The starting design was a nanobody that rested its three CDR loops against a largely helical face of ribonuclease VapC from the Terrabacteria group. The structures and binding effects described here were all computed, and none was observed in an experiment.

The target sequence, possibly one domain of the protein: MTPLHEALRGIQSLALDSAPVIYFVEANPRYDAVVTEVFRQFVEGTIRGLTSVVTLTEVLVVPMRIGDSFLARAYRELLLNSTDFATVPVTSEIAIRAAELCARYGLRTPDALQIATALAHRCDAFLTNDARLKQVDAVRVLVLDDLAEEVSGD

The starting nanobody, numbered sequentially along its chain: QVQLQESGGGLVQAGGSLRLSCAASGNTRRIVLMGWYRQAPGKERELVASIGTRGSTDYADSVKGRFTISRDNAKNTVYLQMNSLKPEDTAVYYCAAADVLRLLLKGSGPEAYNYWGQGTQVTVSS

In silico complex, binder last:
């Protein structure tokens, strides 16, 4: 376990896949402390946060399937209307880069699109909870299961 | 979820001082910004002062140099020290808090504050 503040040292921009977004919106008991601190740094302007529009699709599937319109709205508001957390499109340049990543590392297409988005936007790191993505050496990959945030009562 | 309890209001003569307190309780982990708003009769609610968890402060121009906001993180309490009070400071003073999600969605304006206290009356007589 690495302290979150050590892992984020020197990072000015961070791309997220869908898992950190889900854990933040749904306040996942295991990951909430870490992801809340990540989003706090976006709000405070110390780190610029972004994700691919692929995240929007991925987070809406379950709420739409079960008819949870409140949760679906919460995801749409965060991803489309945030002032300090951007959802960015998949351009043809990003799509081509994702194909290269799939070919080189054997990634699933959604994972490759997320990482290609981080690369196109020159992010300092990519935050995920899929440890297999650490194999990609083109970007610094941070895995949520490797991170700890000290919970303070003061 | 989050409850805000104000105290310290009252009647004071012009030139006098008051200290307002606002204690936050409940699930305060996600609170990033706390502050004071005031509303005089017939006027819109306006920001007086705000303070972030790292101690950054912001003040309305009308109170700069006279009011000081501070925070006791151990008690989850913010204070507003009001010195050199004027009759135009007469208002209901509301404690407010903003969580991280709300700041992401709304920015730092009044719409970001999703928790509000009941208000405490401050009356400054001439």
């Amino acid at each position: 376990m690495t302290p979150l503040h050590e892992a984020l040292r020197g990072i000015q921009s961070l791309a997220l896949d869908s898992a950190p977004v889900i854990y933040f919106v749904e306040a996942n008991p295991r990951y909430d402390a870490v992801v809340t601190e990540v989003f706090r740094q976006f709000v405070e302007g110390t780190i610029r946060g972004l994700t691919s529009v692929v995240t929007l699709t991925e987070v809406l599937v379950v709420p739409m399937r079960i008819g949870d319109s409140f949760l679906a709205r919460a995801y749409r508001e965060l991803l489309l209307n945030s002032t300090d957390f951007a959802t960015v499109p998949v351009t043809s340049e990003i799509a081509i880069r994702a194909a290269e990543l799939c070919a080189r590392y054997g990634l699933r297409t959604p994972d490759a699109l997320q990482i290609a988005t981080a690369l196109a936007h020159r992010c300092d790191a990519f935050l995920t909870n899929d440890a297999r993505l650490k194999q990609v050496d083109a970007v610094r990959v941070l895995v949520l299961d490797d991170l700890a945030e000290e919970v303070s009562g003061d | 979820q989050v409850q805000l309890q104000e105290s310290g209001g009252g009647l004071v003569q012009a030139g006098g001082s008051l200290r307002l307190s606002c204690a936050a309780s409940g699930n305060t982990r996600r609170i990033v910004l706390m502050g004071w708003y005031r509303q005089a009769p017939g006027k819109e609610r306006e920001l007086v002062a705000s303070i972030g968890t790292r101690g950054s402060t912001d003040y309305a121009d009308s109170v700069k140099g006279r009011f000081t906001i501070s925070r006791d993180n151990a008690k989850n309490t913010v204070y507003l020290q009001m010195n050199s009070l004027k009759p135009e400071d007469t208002a209901v003073y509301y404690c407010a808090a903003a969580d991280v999600l709300r700041l992401l969605l709304k920015g730092s304006g009044p719409e970001a504050y999703n928790y509000w206290g009941q208000g405490t009356q401050v009356t400054v007589s001439s």

CDR3 supplied the hydrophobic contacts. Its Val100, Leu101, Leu103 and Leu104 covered a patch formed by the target's Phe24, Phe39 and Val43, while its Leu105 lay against the target's Glu77. In CDR1, Arg30 formed a salt bridge with the target's Asp32, and Arg29 and Val32 met the target's Arg40. From CDR2, Arg54 paired with the target's Glu44. Each variant was built on and compared with the reference, the best design up to that point, which was initially this one.

## Variant 1: R29I, R30Y, L105T

With R29I and R30Y in CDR1 and L105T in CDR3, predicted binding was much weaker. The variant could not be placed reliably on the target, so only the old contacts offered clues. The binder's Arg30 had paired with the target's Asp32, hydrogen-bonded to Thr36 and the Phe24 backbone, and leaned on both of those residues. Tyrosine lacks the charge and the multiple hydrogen-bond donors for that role. This was a plausible cause, although the binder's Arg29, beside target Ala33, and Leu105, beside target Glu77, had also been replaced.

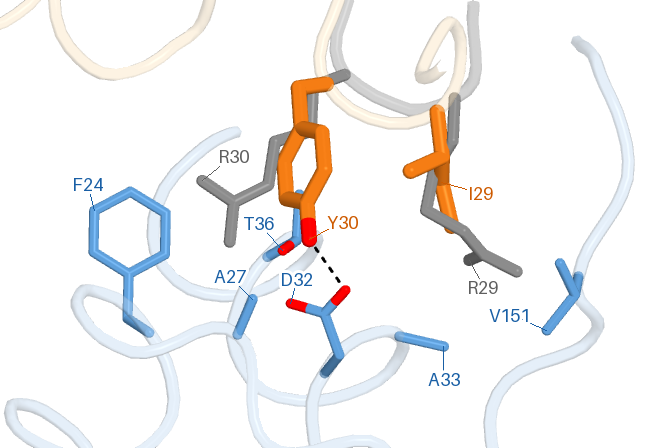
R30Y and R29I near the target's Phe24, Asp32, Ala33 and Thr36, with old side chains in gray, new ones in orange and target residues in blue. Throughout, dashed lines are the polar contacts of just the one model drawn; the text follows the consensus of the predictions, so the two can differ.

## Variant 2: V32I, V100P, G107R

Combining V32I in CDR1 with V100P and G107R in CDR3 was predicted to weaken binding greatly. No dependable binding arrangement emerged. In the reference, the binder's Val100 sat among the target's Phe24, Phe39 and Arg40, and a proline there would constrain the loop and remove a backbone NH. The binder's Val32 had also rested on Arg40, whereas Gly107 only grazed the target's Thr83. Replacing that glycine could likewise have disturbed the shape of CDR3.

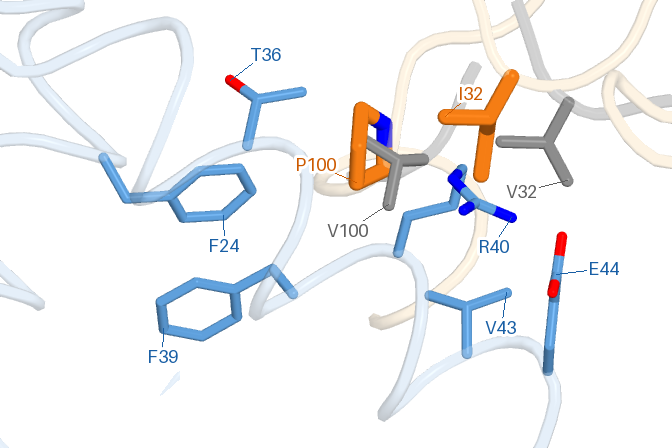
V100P and V32I beside the target's Phe24, Phe39, Arg40 and Val43.

## Variant 3: R54N, V100H, G107Y

Predicted binding was far weaker for R54N in CDR2 together with V100H and G107Y in CDR3. The variant's position on the target was uncertain. Histidine is larger and more polar than valine and probably suited the site by the target's Phe24 and Phe39 poorly. Asparagine could not keep the salt bridge to the target's Glu44, and tyrosine added bulk where glycine had none, but the effects could not be separated.

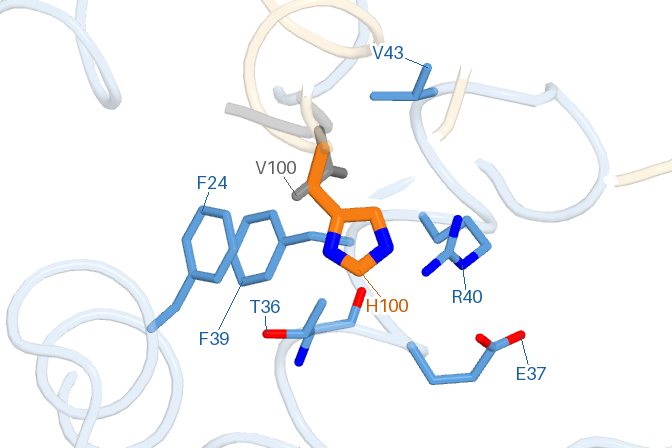
V100H laid onto the reference's pose, near the target's Phe24, Thr36, Phe39 and Arg40.

## Variant 4: R30M, L104V

The pair R30M and L104V made predicted binding much weaker. Without a trustworthy model of the complex, the explanation rested on the side chains removed. Methionine keeps much of arginine's length but cannot form a salt bridge with the target's Asp32. The binder's Leu104 had reached the target's Phe24, Phe39, Val43 and Asp84, and the shorter valine would probably leave part of that space empty.

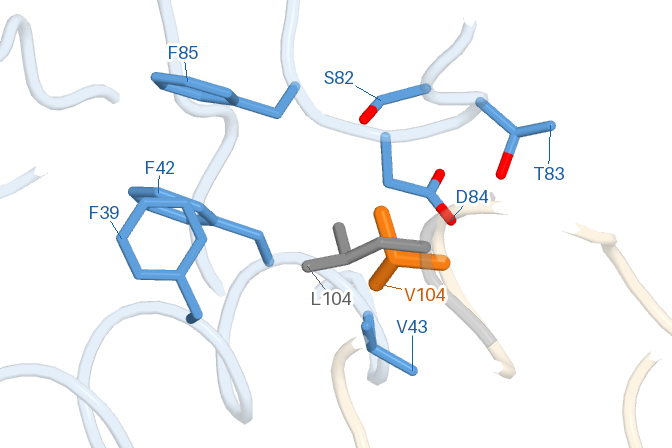
L104V superimposed on the reference's pose, with the target's Phe39, Val43, Thr83 and Asp84.

## Variant 5: R30V, L104T

R30V with L104T was predicted to weaken binding sharply. Again the nanobody found no convincing placement. Valine at binder position 30 offered no polar group to the target's Asp32 or Thr36. Threonine at 104 was as short as valine and also brought a hydroxyl toward the target's hydrophobic patch. Because the same two positions had changed together again, their separate contributions remained unknown.

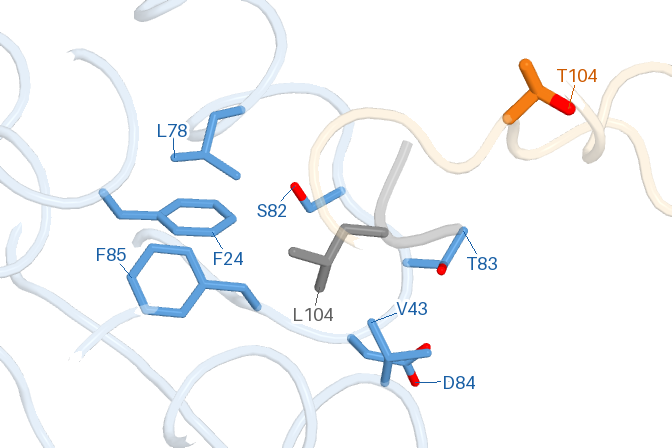
L104T placed on the reference's pose, among the target's Phe24, Val43, Leu78 and Asp84.

## Variant 6: R29S, V32I, V100I

For R29S, V32I and V100I, predicted binding was weaker. The modelled arrangement was too uncertain to supply new contacts. All three original binder residues had met the target's Arg40, Arg29 doing so through its backbone. Serine shortened the side chain that had rested on the target's Ala33, and each isoleucine added a carbon. Isoleucine preserves hydrophobicity, so any cost at binder position 100 was more likely a matter of fit.

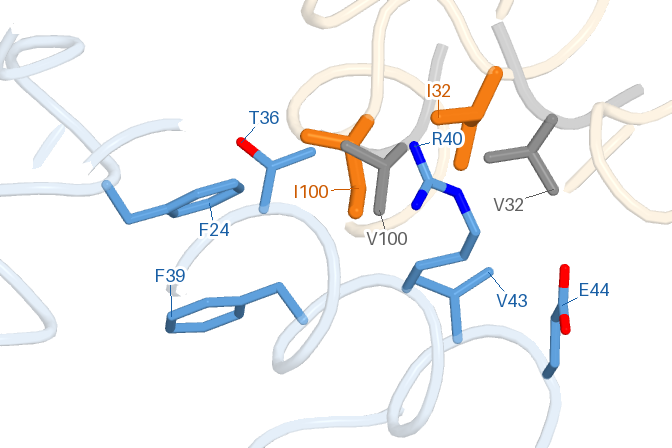
V100I and V32I next to the target's Phe24, Phe39, Arg40 and Val43.

## Variant 7: I31L, L105F

Introducing I31L in CDR1 and L105F in CDR3 left predicted binding far weaker. This variant also lacked a reliable placement. The binder's Ile31 had only brushed the target's Arg40, so its contacts explained little. At binder position 105, a rigid aromatic ring may have fitted poorly against the target helix carrying Glu77.

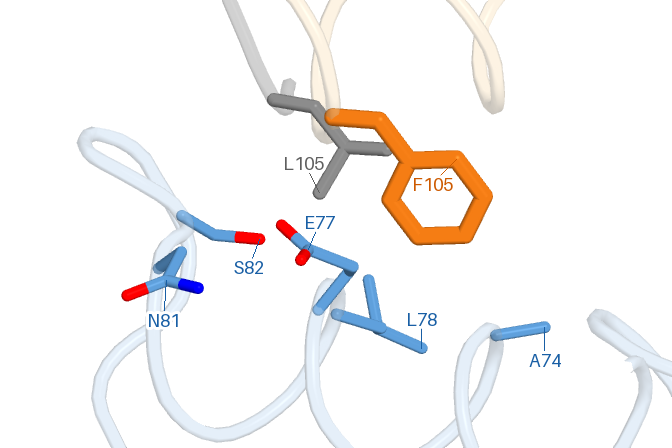
L105F alongside the target's Ala74, Glu77 and Leu78.

## Variant 8: L103V, L105I

With L103V and L105I, both in CDR3, predicted binding was much stronger. The smaller Val103 kept the contact with the target's Val43. Ile105 still lay against the target's Glu77 and now reached Leu78, as did the binder's unchanged Leu101. The binder's Leu104 lost a backbone hydrogen bond to the target's Thr83 and gained one to Ser82.

These shifts suggested that the two β-branched hydrophobic residues let the loop settle more closely against Leu78. Branching alone seemed insufficient, since the smaller, polar threonine at 105 had been part of a much weaker variant. Both changes were carried forward, with neither tested alone.

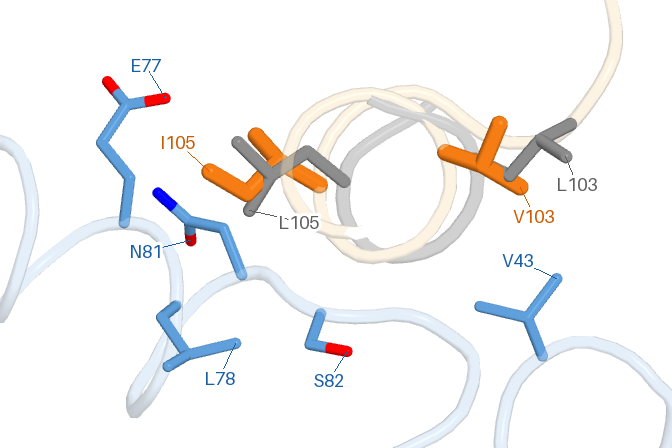
L105I and L103V with the target's Val43, Glu77 and Leu78.

## Variant 9: G52L, S56R

G52L and S56R in CDR2 were predicted to strengthen binding. Neither original residue had made lasting contact with the target. Leu52 now rested against the target's Glu44, whose side-chain carbons offer a nonpolar surface, while Arg56 only skimmed Val43 and Glu44. The binder's Thr53 and Arg54 gained backbone hydrogen bonds to Glu44, and Thr53 also met the target's Arg40. The pair appeared to seat CDR2 more firmly, and this variant became the reference.

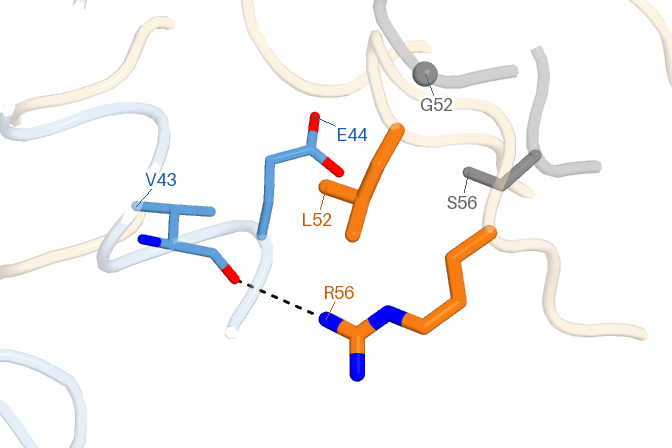
G52L and S56R by the target's Val43 and Glu44.

## Variant 10: M34R, L52G, D58N

Predicted binding was weaker after M34R in CDR1 and L52G and D58N in CDR2. Binder positions 34 and 58 stayed clear of the target before and after. Returning to glycine at 52 removed the contact with the target's Glu44, and the backbone hydrogen bonds from binder residues 53 and 54 disappeared too, even though Arg56 remained. This suggested that Leu52 supported those bonds, although the other changes could have acted indirectly.

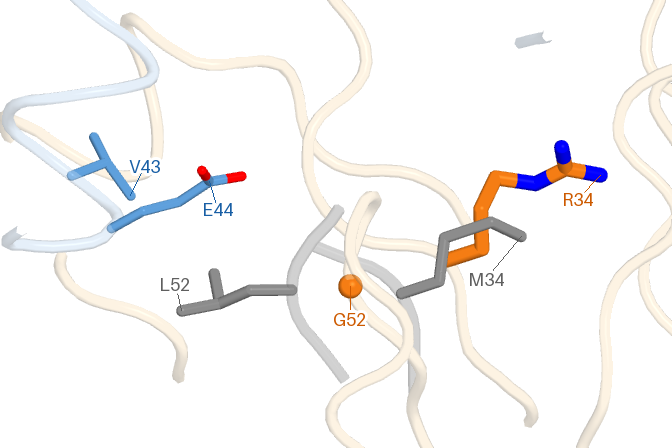
L52G and M34R, shown with the target's Val43 and Glu44.

## Variant 11: V32I, R54Y

V32I combined with R54Y left predicted binding essentially unchanged. The binder's Ile32 kept valine's contacts with the target's Arg40 and Val43 and added Glu44. In the reference, the binder's Arg54 formed its salt bridge with the target's Glu37. Tyrosine replaced this with hydrogen bonds to Glu37 and Gln41, spread over Arg40, Gln41, Glu44 and Thr46, and kept the backbone bond to Glu44. The binder's Thr53 also gained a hydrogen bond to Arg40.

The broader contact brought no net benefit, perhaps because it only offset the lost charge pair. Neither change was kept.

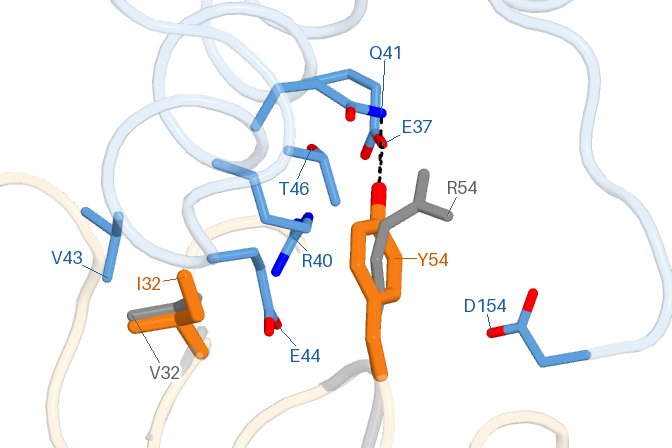
R54Y and V32I amid the target's Glu37, Arg40, Gln41, Glu44 and Thr46.

## Variant 12: R54G, D58N, S108R

R54G and D58N in CDR2, joined by S108R in CDR3, gave stronger predicted binding. Gly54 gave up the salt bridge with the target's Glu37 but retained the backbone hydrogen bond to Glu44, suggesting that the backbone mattered more here than the side chain. Asn58 made no lasting target contact.

Where the binder's Ser108 had not engaged the target, Arg108 formed a salt bridge with Asp84 and a hydrogen bond to the Val43 backbone. This polar attachment beside the hydrophobic patch was a plausible source of the gain, though it was not tested separately. All three changes entered the reference.

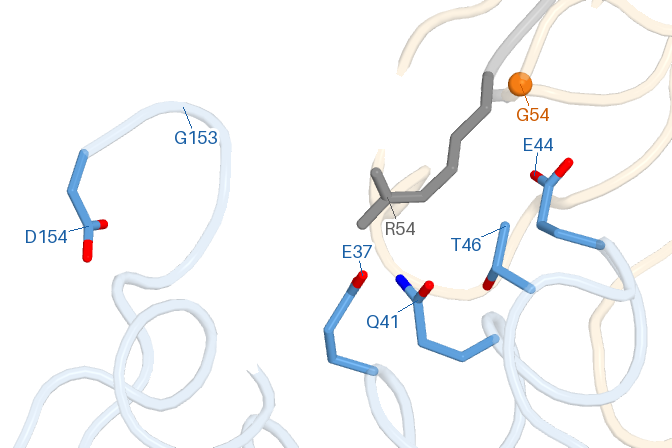
R54G near the target's Glu37, Gln41, Glu44 and Thr46.

## Variant 13: I31L, L104N

Together, I31L and L104N were predicted to weaken binding. Asn104 kept the contact with the target's Leu78 and the backbone hydrogen bond to Ser82, but lost leucine's contacts with Phe24, Phe39, Val43 and Asp84. As with valine and threonine, the likely problem was too little nonpolar reach. In CDR1, the reference's Ile31 had made a backbone hydrogen bond to the target's Arg40, which Leu31 only lightly touched.

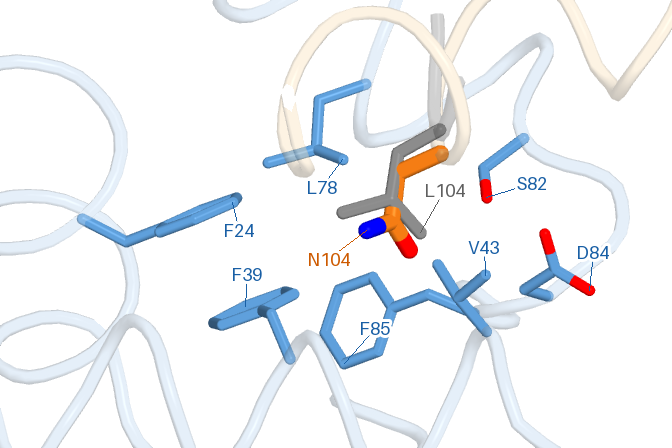
L104N facing the target's Phe24, Phe39, Val43, Leu78 and Asp84.

## Variant 14: R30L, L52R

With R30L and L52R, predicted binding was much weaker. Leu30 still touched the target's Thr36, but the salt bridge to Asp32, the hydrogen bonds and the Phe24 contact were gone. Arg52 made no lasting contact with the target's Glu44, despite their opposite charges. A new contact between the binder's Arg29 and the target's Glu149 evidently did not compensate.

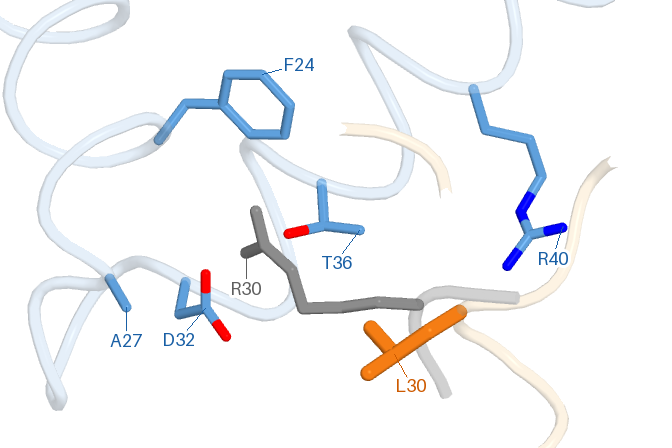
R30L beside the target's Phe24, Asp32 and Thr36.

## Variant 15: R29I, V100S

The changes R29I and V100S were predicted to weaken binding substantially. In this reference, the binder's Arg29 had a salt bridge with the target's Asp32 and a backbone hydrogen bond to Arg40, whereas Ile29 merely rested on Ala33. The small, polar Ser100 still met the target's Phe24 but no longer reached Phe39 or Arg40. Both a charge pair and hydrophobic coverage were lost, and either could have mattered.

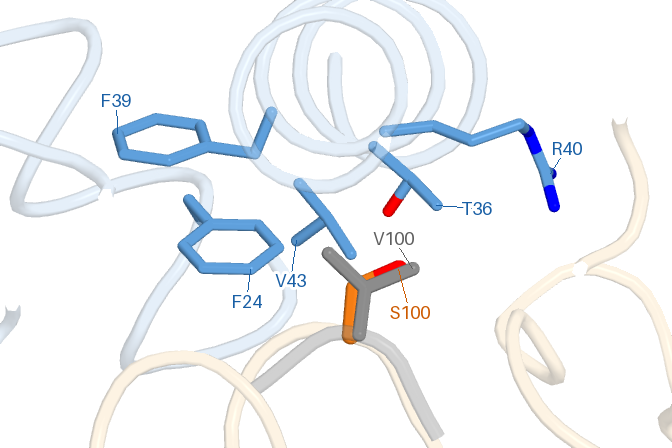
V100S with the target's Phe24, Phe39 and Arg40.

## The resulting design

Variant 12 was the best overall, carrying G52L, R54G, S56R, D58N, L103V, L105I and S108R. Its predicted binding was much stronger than that of the starting design, and its interface was modelled with confidence.

Its sequence: QVQLQESGGGLVQAGGSLRLSCAASGNTRRIVLMGWYRQAPGKERELVASILTGGRTNYADSVKGRFTISRDNAKNTVYLQMNSLKPEDTAVYYCAAADVLRVLIKGRGPEAYNYWGQGTQVTVSS

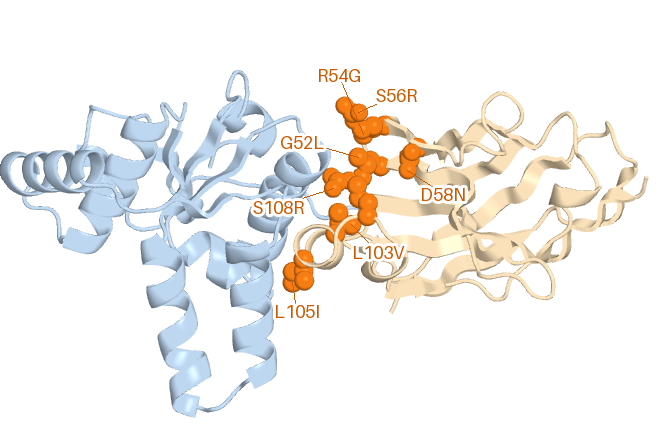
The whole final complex, with the target in pale blue, the binder in pale orange and side chains that differ from the start as orange spheres.

The predictions favored well-fitted aliphatic side chains in CDR3 over the target's Phe24, Phe39, Val43 and Leu78. Binder Val100 and Leu104 formed the center of this contact, flanked by Leu101, Val103 and Ile105. Around it, they favored arginines at binder positions 29 and 30 for the target's Asp32, and at 108 for Asp84. At the target's Glu44, the preferred arrangement was Leu52 with backbone hydrogen bonds from binder residues 53 and 54, and position 54 needed no side chain.

Every variant that replaced binder Arg29, Arg30, Ile31, Val100 or Leu104 had weaker predicted binding, though always with other changes present. The predictions therefore favored keeping those residues, and in particular avoiding uncharged side chains at 29 and 30, polar or reshaped ones at 100, and short or polar ones at 104. They also argued against glycine or arginine at 52 and, less certainly, threonine or phenylalanine at 105.